The target was phosphoribosyl-ATP pyrophosphatase from Deferribacterales: MNVEIIEKLVEVVRERKANPSDNSYTCQLLNGGSNKIIKKLGEENAELIKAILTEDDKDVAGETADLLYHLIVALEFRNVQFEDVLGVLQERFGKSGIRK

The starting binder was a nanobody, numbered sequentially along its chain: EVQLLESGGGEVQPGGSLRLSCAASGFTFSKFFMSWYRQAPGKQREWVSTIEKDGDTNYAESVKGRFTISRDNAKNTLYLQMSSLRAEDTAVYYCAAIYVISGDFDFTNPATADYWGQGTLVTVKP

Backbone model:
Amino acid sequence: MNVEIIEKLVEVVRERKANPSDNSYTCQLLNGGSNKIIKKLGEENAELIKAILTEDDKDVAGETADLLYHLIVALEFRNVQFEDVLGVLQERFGKSGIRK
Amino acid sequence: EVQLLESGGGEVQPGGSLRLSCAASGFTFSKFFMSWYRQAPGKQREWVSTIEKDGDTNYAESVKGRFTISRDNAKNTLYLQMSSLRAEDTAVYYCAAIYVISGDFDFTNPATADYWGQGTLVTVKP
Repeated sequence: MNVEIIEKLVEVVRERKANPSDNSYTCQLLNGGSNKIIKKLGEENAELIKAILTEDDKDVAGETADLLYHLIVALEFRNVQFEDVLGVLQERFGKSGIRK
Repeated sequence: EVQLLESGGGEVQPGGSLRLSCAASGFTFSKFFMSWYRQAPGKQREWVSTIEKDGDTNYAESVKGRFTISRDNAKNTLYLQMSSLRAEDTAVYYCAAIYVISGDFDFTNPATADYWGQGTLVTVKP
């Protein structure tokens, strides 16, 4: 399983935020602000749900990739580090099993 | 077979208007970002505008406020309404389709397009 592409994607989004370009889709999302980013998150989530129910494996993978990308943009817009999300997952993994 | 067929080009006076159309077939139109590019004689192909799957629009700075991109997914048709035309708008205008955007991409890079039309000529008199 190659997770380096996720790291590269995070770095691309960080690069676009630090060095804006009018030509970049990521920059258009960031410039559109919370309203544009939230709209895209909702739409990609709905498209993924539809793909899971009615479309083939390649479409499901594609919509999942689109949602993941837009999640990363949303996190960077809010200055929430993707590493913090991974930290939460790591902590909860250590607590798996029965919880009181 | 994928086809993108532009129409609506022609000759116009400065300050005039034209509406370009692009009829699409052979692919699921609603799943694609659609773009207009243009190429003046002796120049590189340049990005004009993109309309996303959900209707969100993006414009090159040189055309903002003058051009309006739109789409009709029921008719598989892309449009470009051009107003306040200037001599520098003279070019062959191309329709392009972009599938699967799973990350950042550069609107101005024509290599991102999966399908291209043949182009329609717009001439704005000096």

All structures were modelled, so every effect on binding is a prediction rather than a measurement.

The first variant, Asp54→Ile with Asp56→Trp, replaced two CDR2 aspartates that formed salt bridges with target Lys40 and, for Asp56, Lys39. It was predicted to bind worse than the starting design. Ile54 lay against target Glu43 and Trp56 against Lys36 and Lys39, but this packing apparently did not repay the lost charge pairs.

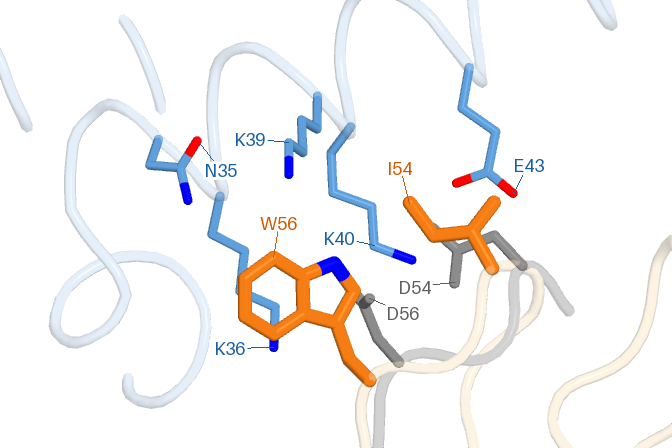
Asp54→Ile and Asp56→Trp near target Lys36, Lys39, Lys40 and Glu43, with old side chains gray, new ones orange and target residues blue. Here and below, any dashes link polar atoms that lie close in one sampled model; only those that persist from model to model count as bonds in the text.

Lys53→Tyr and Thr108→Tyr altered a lysine that grazed the target's acidic Glu44, Glu47, Glu63 and Asp66, and a CDR3 threonine resting on target Asn23. The calculation disfavored the pair. The complex could not be modelled reliably, leaving no contacts to explain why.

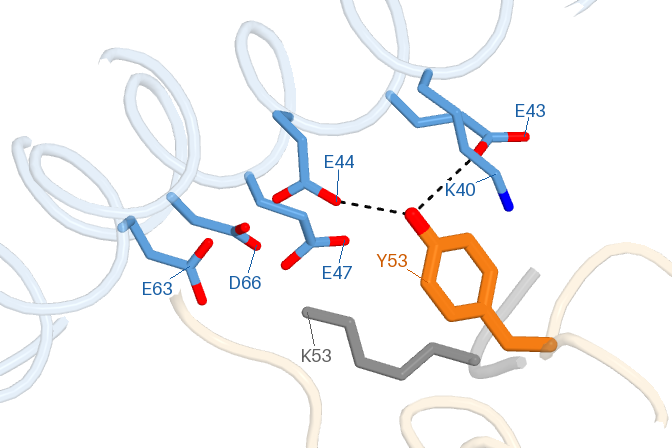
Lys53→Tyr with target Glu44, Glu47, Glu63 and Asp66.

Lys53→Arg was combined with Ile101→Arg, at a CDR3 position that only brushed target Asp66. Predicted binding was stronger, and both mutations were carried forward. Arg53 formed salt bridges with target Glu44 and Glu63, while Arg101 paired with Asp59 and Glu63 and made a backbone hydrogen bond with Asp66. Long, positive side chains probably suited this acidic surface, although neither mutation was tested alone.

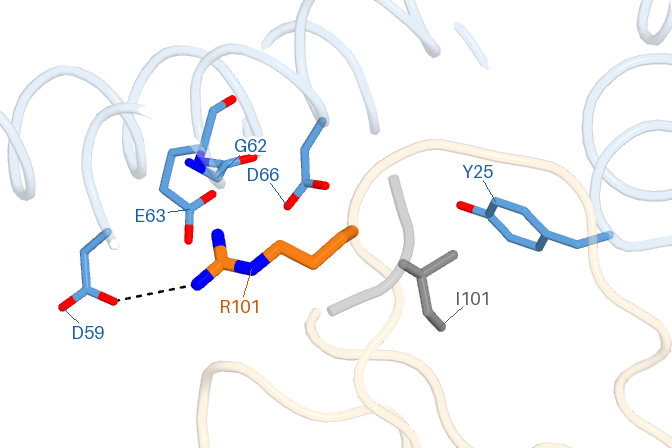
Ile101→Arg with target Asp59, Gly62, Glu63 and Asp66.

Ser102→Phe and Phe107→His followed in CDR3. The serine touched target Ala65 and bonded to Asp66 through its backbone; the phenylalanine lay against target Asn23, Ser24 and Gln28. The variant was inferior by the score to the best design so far. Phe102 lost the Asp66 bond, His107 packed only against Gln28, and binder Arg101 lost contacts, suggesting that the loop fitted less closely.

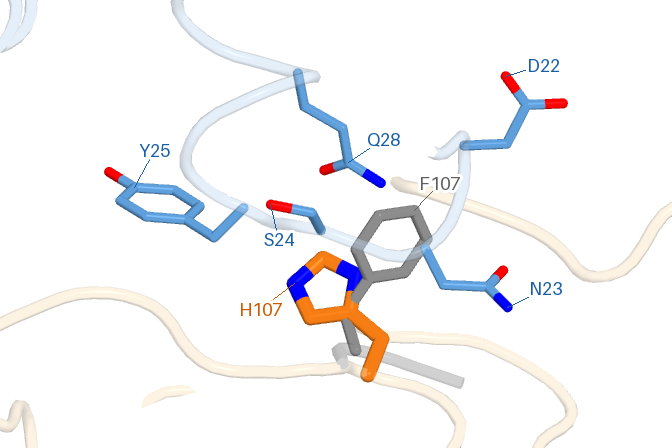
Phe107→His with target Asn23, Ser24, Tyr25 and Gln28.

Lys31→Glu reversed a CDR1 charge paired with target Glu47, Glu55 and Glu63, while Glu52→Trp removed a CDR2 charge paired with target Lys36 and Lys40. Predicted binding was weaker. Glu31 reached target Lys50 but sat near Glu47, and Trp52 packed broadly, including on target Tyr25 and Leu29. Poorer charge matching probably outweighed the added packing.

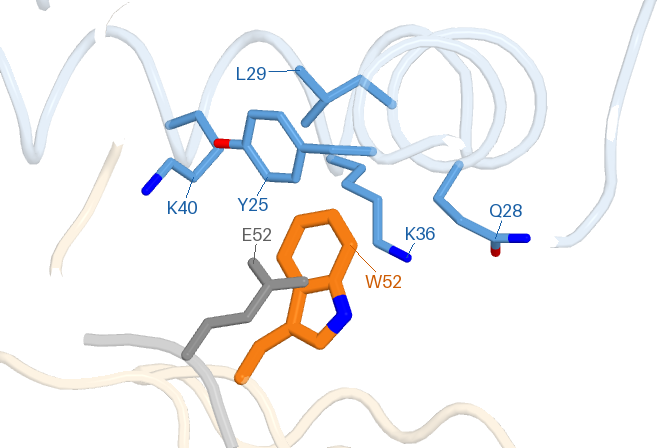
Glu52→Trp with target Tyr25, Gln28, Leu29, Lys36 and Lys40.

Asp56→Lys and Phe105→Tyr changed an aspartate bridging to target Lys36 and Lys39 and a CDR3 ring lying on target Tyr25. This variant was strongly disfavored by the calculation. No dependable binding arrangement emerged, so repulsion between Lys56 and the target's lysines remained a conjecture.

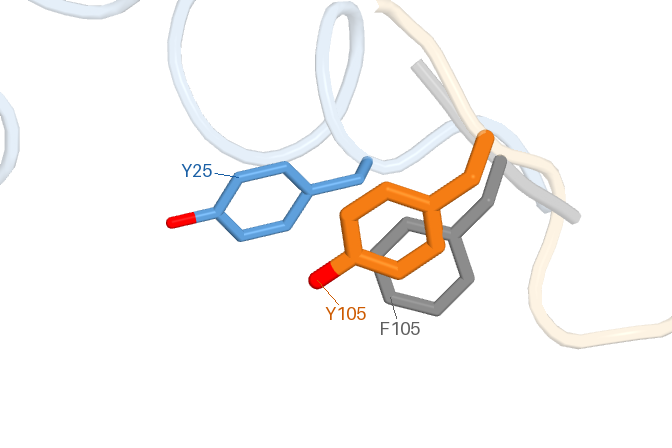
Phe105→Tyr with target Tyr25.

Ser102→Gly and Phe107→Ile revisited the serine beside target Ala65 and Asp66 and the ring against target Asn23, Ser24 and Gln28. Superior by the score, this variant became the best design so far. Both positions kept their backbone hydrogen bonds, Ile107 rested on target Tyr25 and Gln28, and binder Arg53 gained a salt bridge with target Glu47. Glycine's flexibility, isoleucine's fit or both may have helped, even though binder Arg101 lost its bridge to target Asp59.

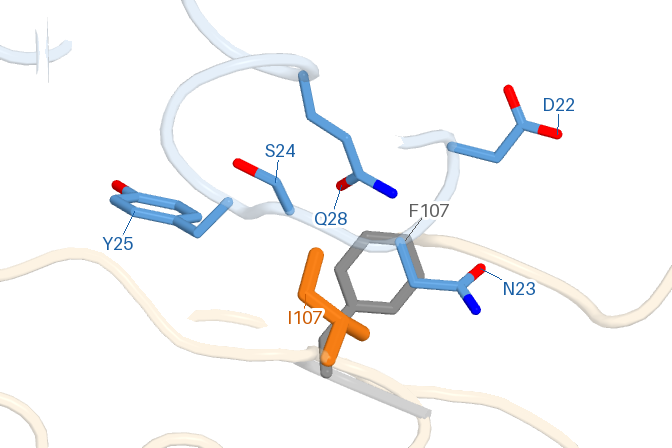
Phe107→Ile with target Asn23, Ser24, Tyr25 and Gln28.

Asn58→Tyr replaced a CDR2 residue hydrogen-bonded to target Gln28, and Gly103→Lys a CDR3 residue skimming target Leu9, Tyr25 and Tyr69. Predicted binding was essentially unchanged, and neither was retained. Tyr58 leaned on Gln28 and bonded to target Lys36, Lys103 made little contact, and binder Asp54 lost its bridge to target Lys39. Gains and losses seemingly cancelled.

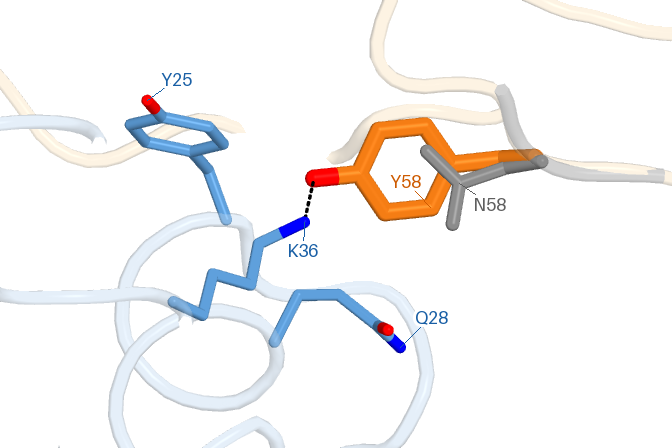
Asn58→Tyr with target Tyr25, Gln28 and Lys36.

Phe33→Trp enlarged a CDR1 ring on target Tyr25, while Tyr99→Phe trimmed a CDR3 residue in marginal contact with target Gly62. The variant was predicted to bind worse. Trp33 found no new partner, Phe99 had no persistent one, and binder Arg101 lost its bridges to target Glu63 and Asp66. That indirect loss may have outweighed a new bridge from binder Arg53 to target Glu43.

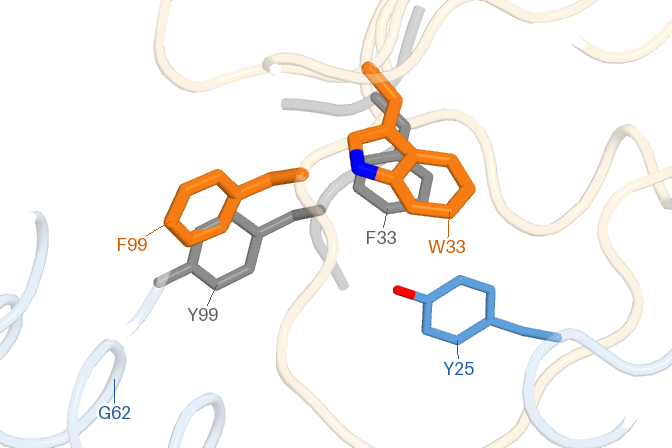
Phe33→Trp and Tyr99→Phe with target Tyr25 and Gly62.

Arg101→Leu and Phe105→Asp replaced the arginine paired with target Glu63 and Asp66 and the ring against target Tyr25. Predicted binding was much weaker. Leu101 merely rested on Asp66, and Asp105 kept the backbone bond to Tyr25 without the packing. Losing charge pairing and aromatic contact together probably accounted for the drop.

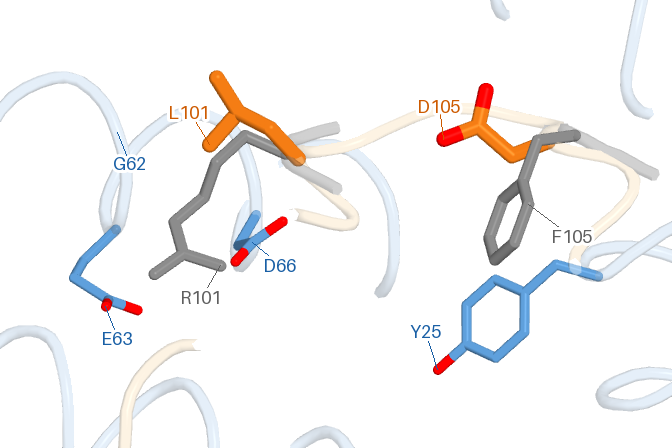
Arg101→Leu and Phe105→Asp with target Tyr25, Gly62, Glu63 and Asp66.

Arg53→Tyr and Arg101→Ile exchanged the arginines that between them engaged target Glu44, Glu47, Glu63 and Asp66. The result was far inferior by the score. Tyr53 packed along target Lys40, Glu43 and Glu44 and hydrogen-bonded to Glu44, while Ile101 scarcely reached Asp66. Neutral contacts appeared to be poor substitutes for salt bridges here.

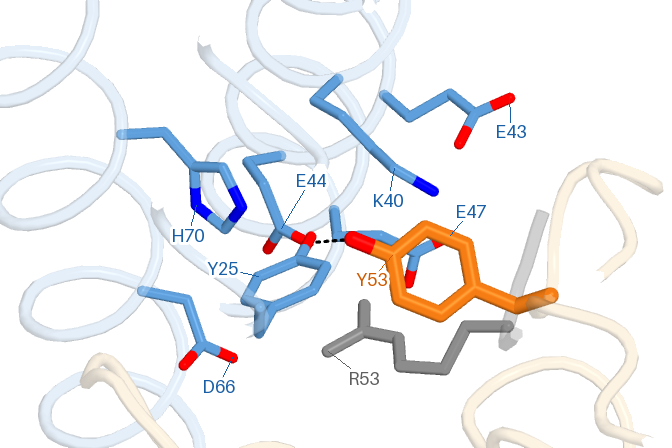
Arg53→Tyr with target Lys40, Glu43, Glu44, Glu47 and Asp66.

Arg101→Lys shortened the side chain paired with target Glu63 and Asp66, and Asp106→Phe changed a CDR3 residue that grazed target Asn23. The calculation disfavored this variant. Lys101 kept both bridges and Phe106 added packing on target Arg16, Asn23 and Ser24, so the local contacts did not explain the result, although binder Arg53 lost its bridge to target Glu47.

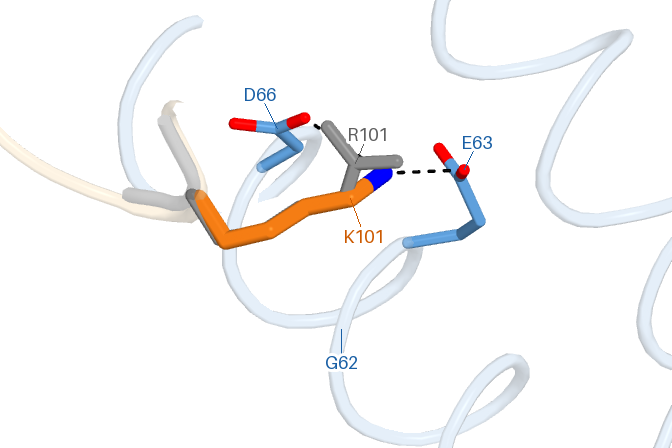
Arg101→Lys with target Gly62, Glu63 and Asp66.

Arg53→Phe and Arg101→Gln put a ring and an amide where the arginines met target Glu44, Glu47, Glu63 and Asp66. This variant was predicted to bind far worse. Phe53 only brushed Glu44, and Gln101 hardly met target Ala65 and Asp66, again suggesting that the acidic patch needed positive partners.

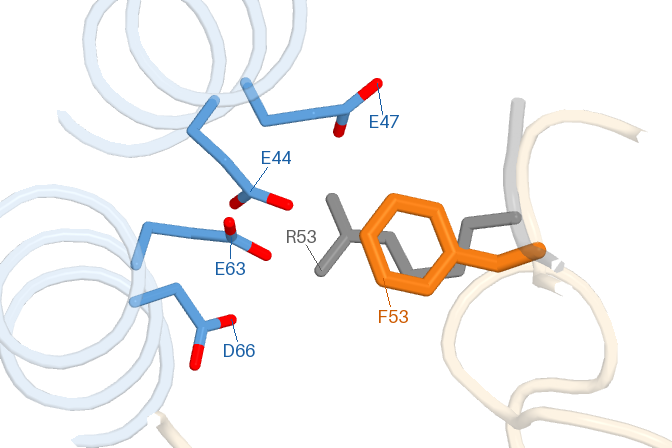
Arg53→Phe with target Glu44, Glu47, Glu63 and Asp66.

Asp56→Ser and Gly102→Leu altered the aspartate paired with target Lys36, Lys39 and Lys40 and the glycine whose backbone bonded to target Asp66. The calculation strongly disfavored them. Both new residues made only glancing contact, and binder Arg101 lost its salt bridges. Serine could not balance the lysines' charge, and leucine's bulk may have displaced CDR3.

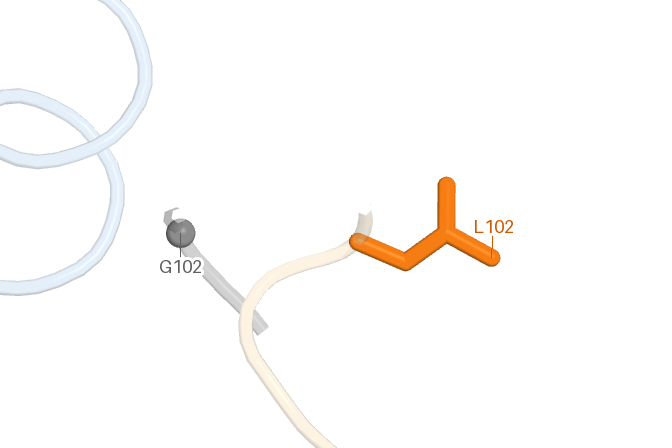
Gly102→Leu, with the previous binder superimposed on the new pose.

Asp54→Lys reversed a charge that paired with target Lys39 and Lys40 but lay near Glu43, while Ile98→Leu changed a CDR3 residue without lasting target contact. The calculation favored this variant, making it the best design so far. Lys54 lay along target Glu43 and Glu47 and bridged to Glu47, which binder Arg53 released; Leu98 still had no stable partner. Position 54 bordered basic and acidic patches and perhaps fitted the acidic one better, though an indirect contribution from Leu98 could not be excluded.

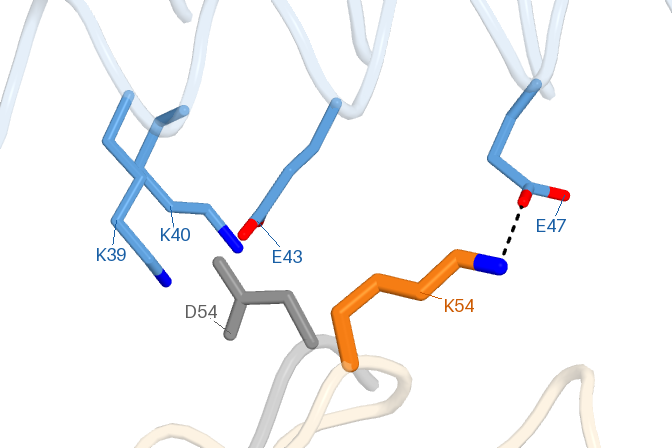
Asp54→Lys with target Lys39, Lys40, Glu43 and Glu47.

Asp56→Trp was then paired with Asp104→Phe. Asp56 bridged to target Lys36 and Lys39, while Asp104 in CDR3 bridged to target Arg16 and hydrogen-bonded to Ser24, Thr26 and the backbone of Tyr25 and Thr26. Predicted binding was far weaker. Trp56 only packed against the lysines, Phe104 turned to target Ile5, Leu9 and Val12, and binder residues 105 and 107 lost their backbone bonds. The Asp104 carboxylate had probably held this stretch of loop in register.

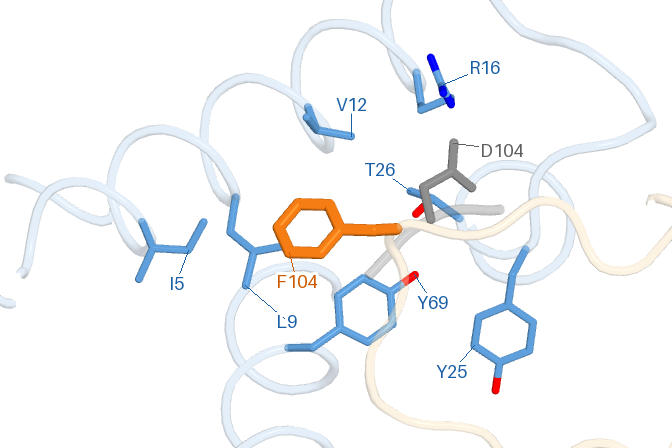
Asp104→Phe with target Ile5, Leu9, Val12, Arg16, Tyr25 and Thr26.

Arg101→Ser and Gly102→Ser changed the arginine that paired with target Glu63 and rested on Gly62 and Asp66, and the glycine bonded to Asp66. By the score, the variant was greatly inferior. Ser101 made only a backbone bond with Asp66, and Ser102 touched target Ala65. Since an earlier best design had carried Ser102, losing the arginine seemed the likelier main cause.

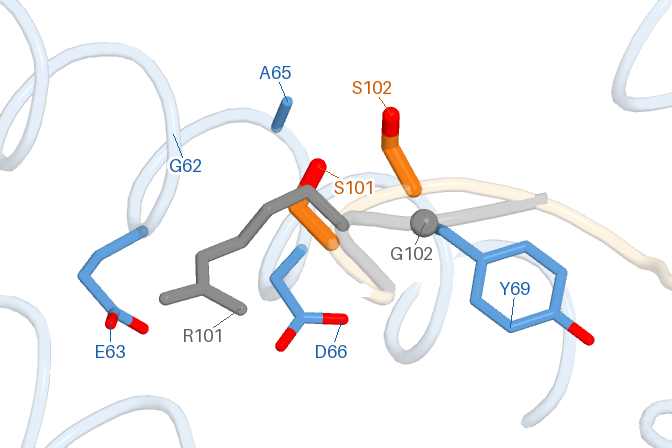
Arg101→Ser and Gly102→Ser with target Gly62, Glu63, Ala65 and Asp66.

Phe33→Trp and Lys54→Asp altered the ring on target Tyr25 and the lysine paired with target Glu47. The variant was predicted to bind worse. Trp33 stayed on Tyr25, Asp54 regained target Lys39 and Lys40 but again approached the like-charged Glu43, and binder Arg101 lost its bridge to target Glu63. Either mutation could have been responsible, although Arg101 lost charge pairing in both Trp33 variants.

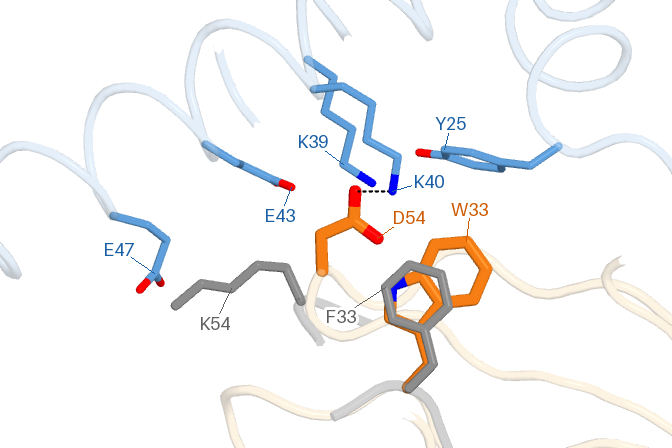
Phe33→Trp and Lys54→Asp with target Tyr25, Lys39, Lys40, Glu43 and Glu47.

The best design overall carried Lys53→Arg, Asp54→Lys, Ile98→Leu, Ile101→Arg, Ser102→Gly and Phe107→Ile. It had a confidently modelled interface and was predicted to bind far better than the starting design: EVQLLESGGGEVQPGGSLRLSCAASGFTFSKFFMSWYRQAPGKQREWVSTIERKGDTNYAESVKGRFTISRDNAKNTLYLQMSSLRAEDTAVYYCAALYVRGGDFDITNPATADYWGQGTLVTVKP

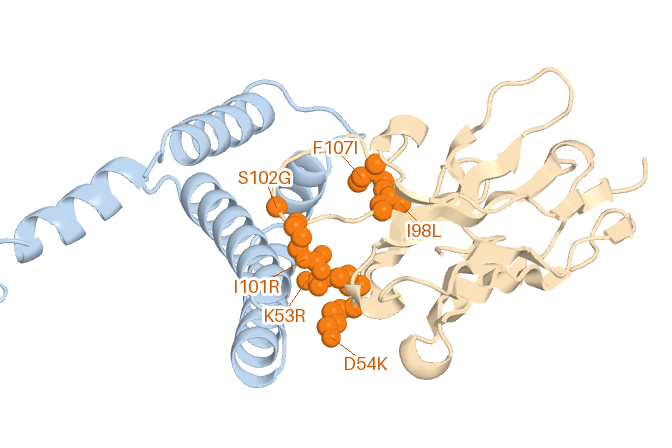
The final complex, with the target pale blue, the binder pale orange and the mutated side chains as orange spheres.

Taken together, the predictions favored a binder that matched the target's charges patch by patch. Arginines at binder positions 53 and 101 served the acidic surface around target Glu44, Glu63 and Asp66, supported by binder Lys31 near target Glu55 and binder Lys54 at target Glu47. Acidic side chains at 52 and 56 answered target Lys36, Lys39 and Lys40. Around target Arg16 and Asn23 to Thr26, the favored binder offered Asp104 as a polar anchor, backbone hydrogen bonds from 105 and 107, and Phe33, Phe105 and Ile107 as hydrophobic partners for target Tyr25. Position 102 was best kept small.

Because mutations came in pairs, these individual roles remained inferences. With that caution, the predictions argued against neutralizing the arginines, trading the acids at 52, 56 or 104 for aromatic packing, and adding bulk at 33 or 102.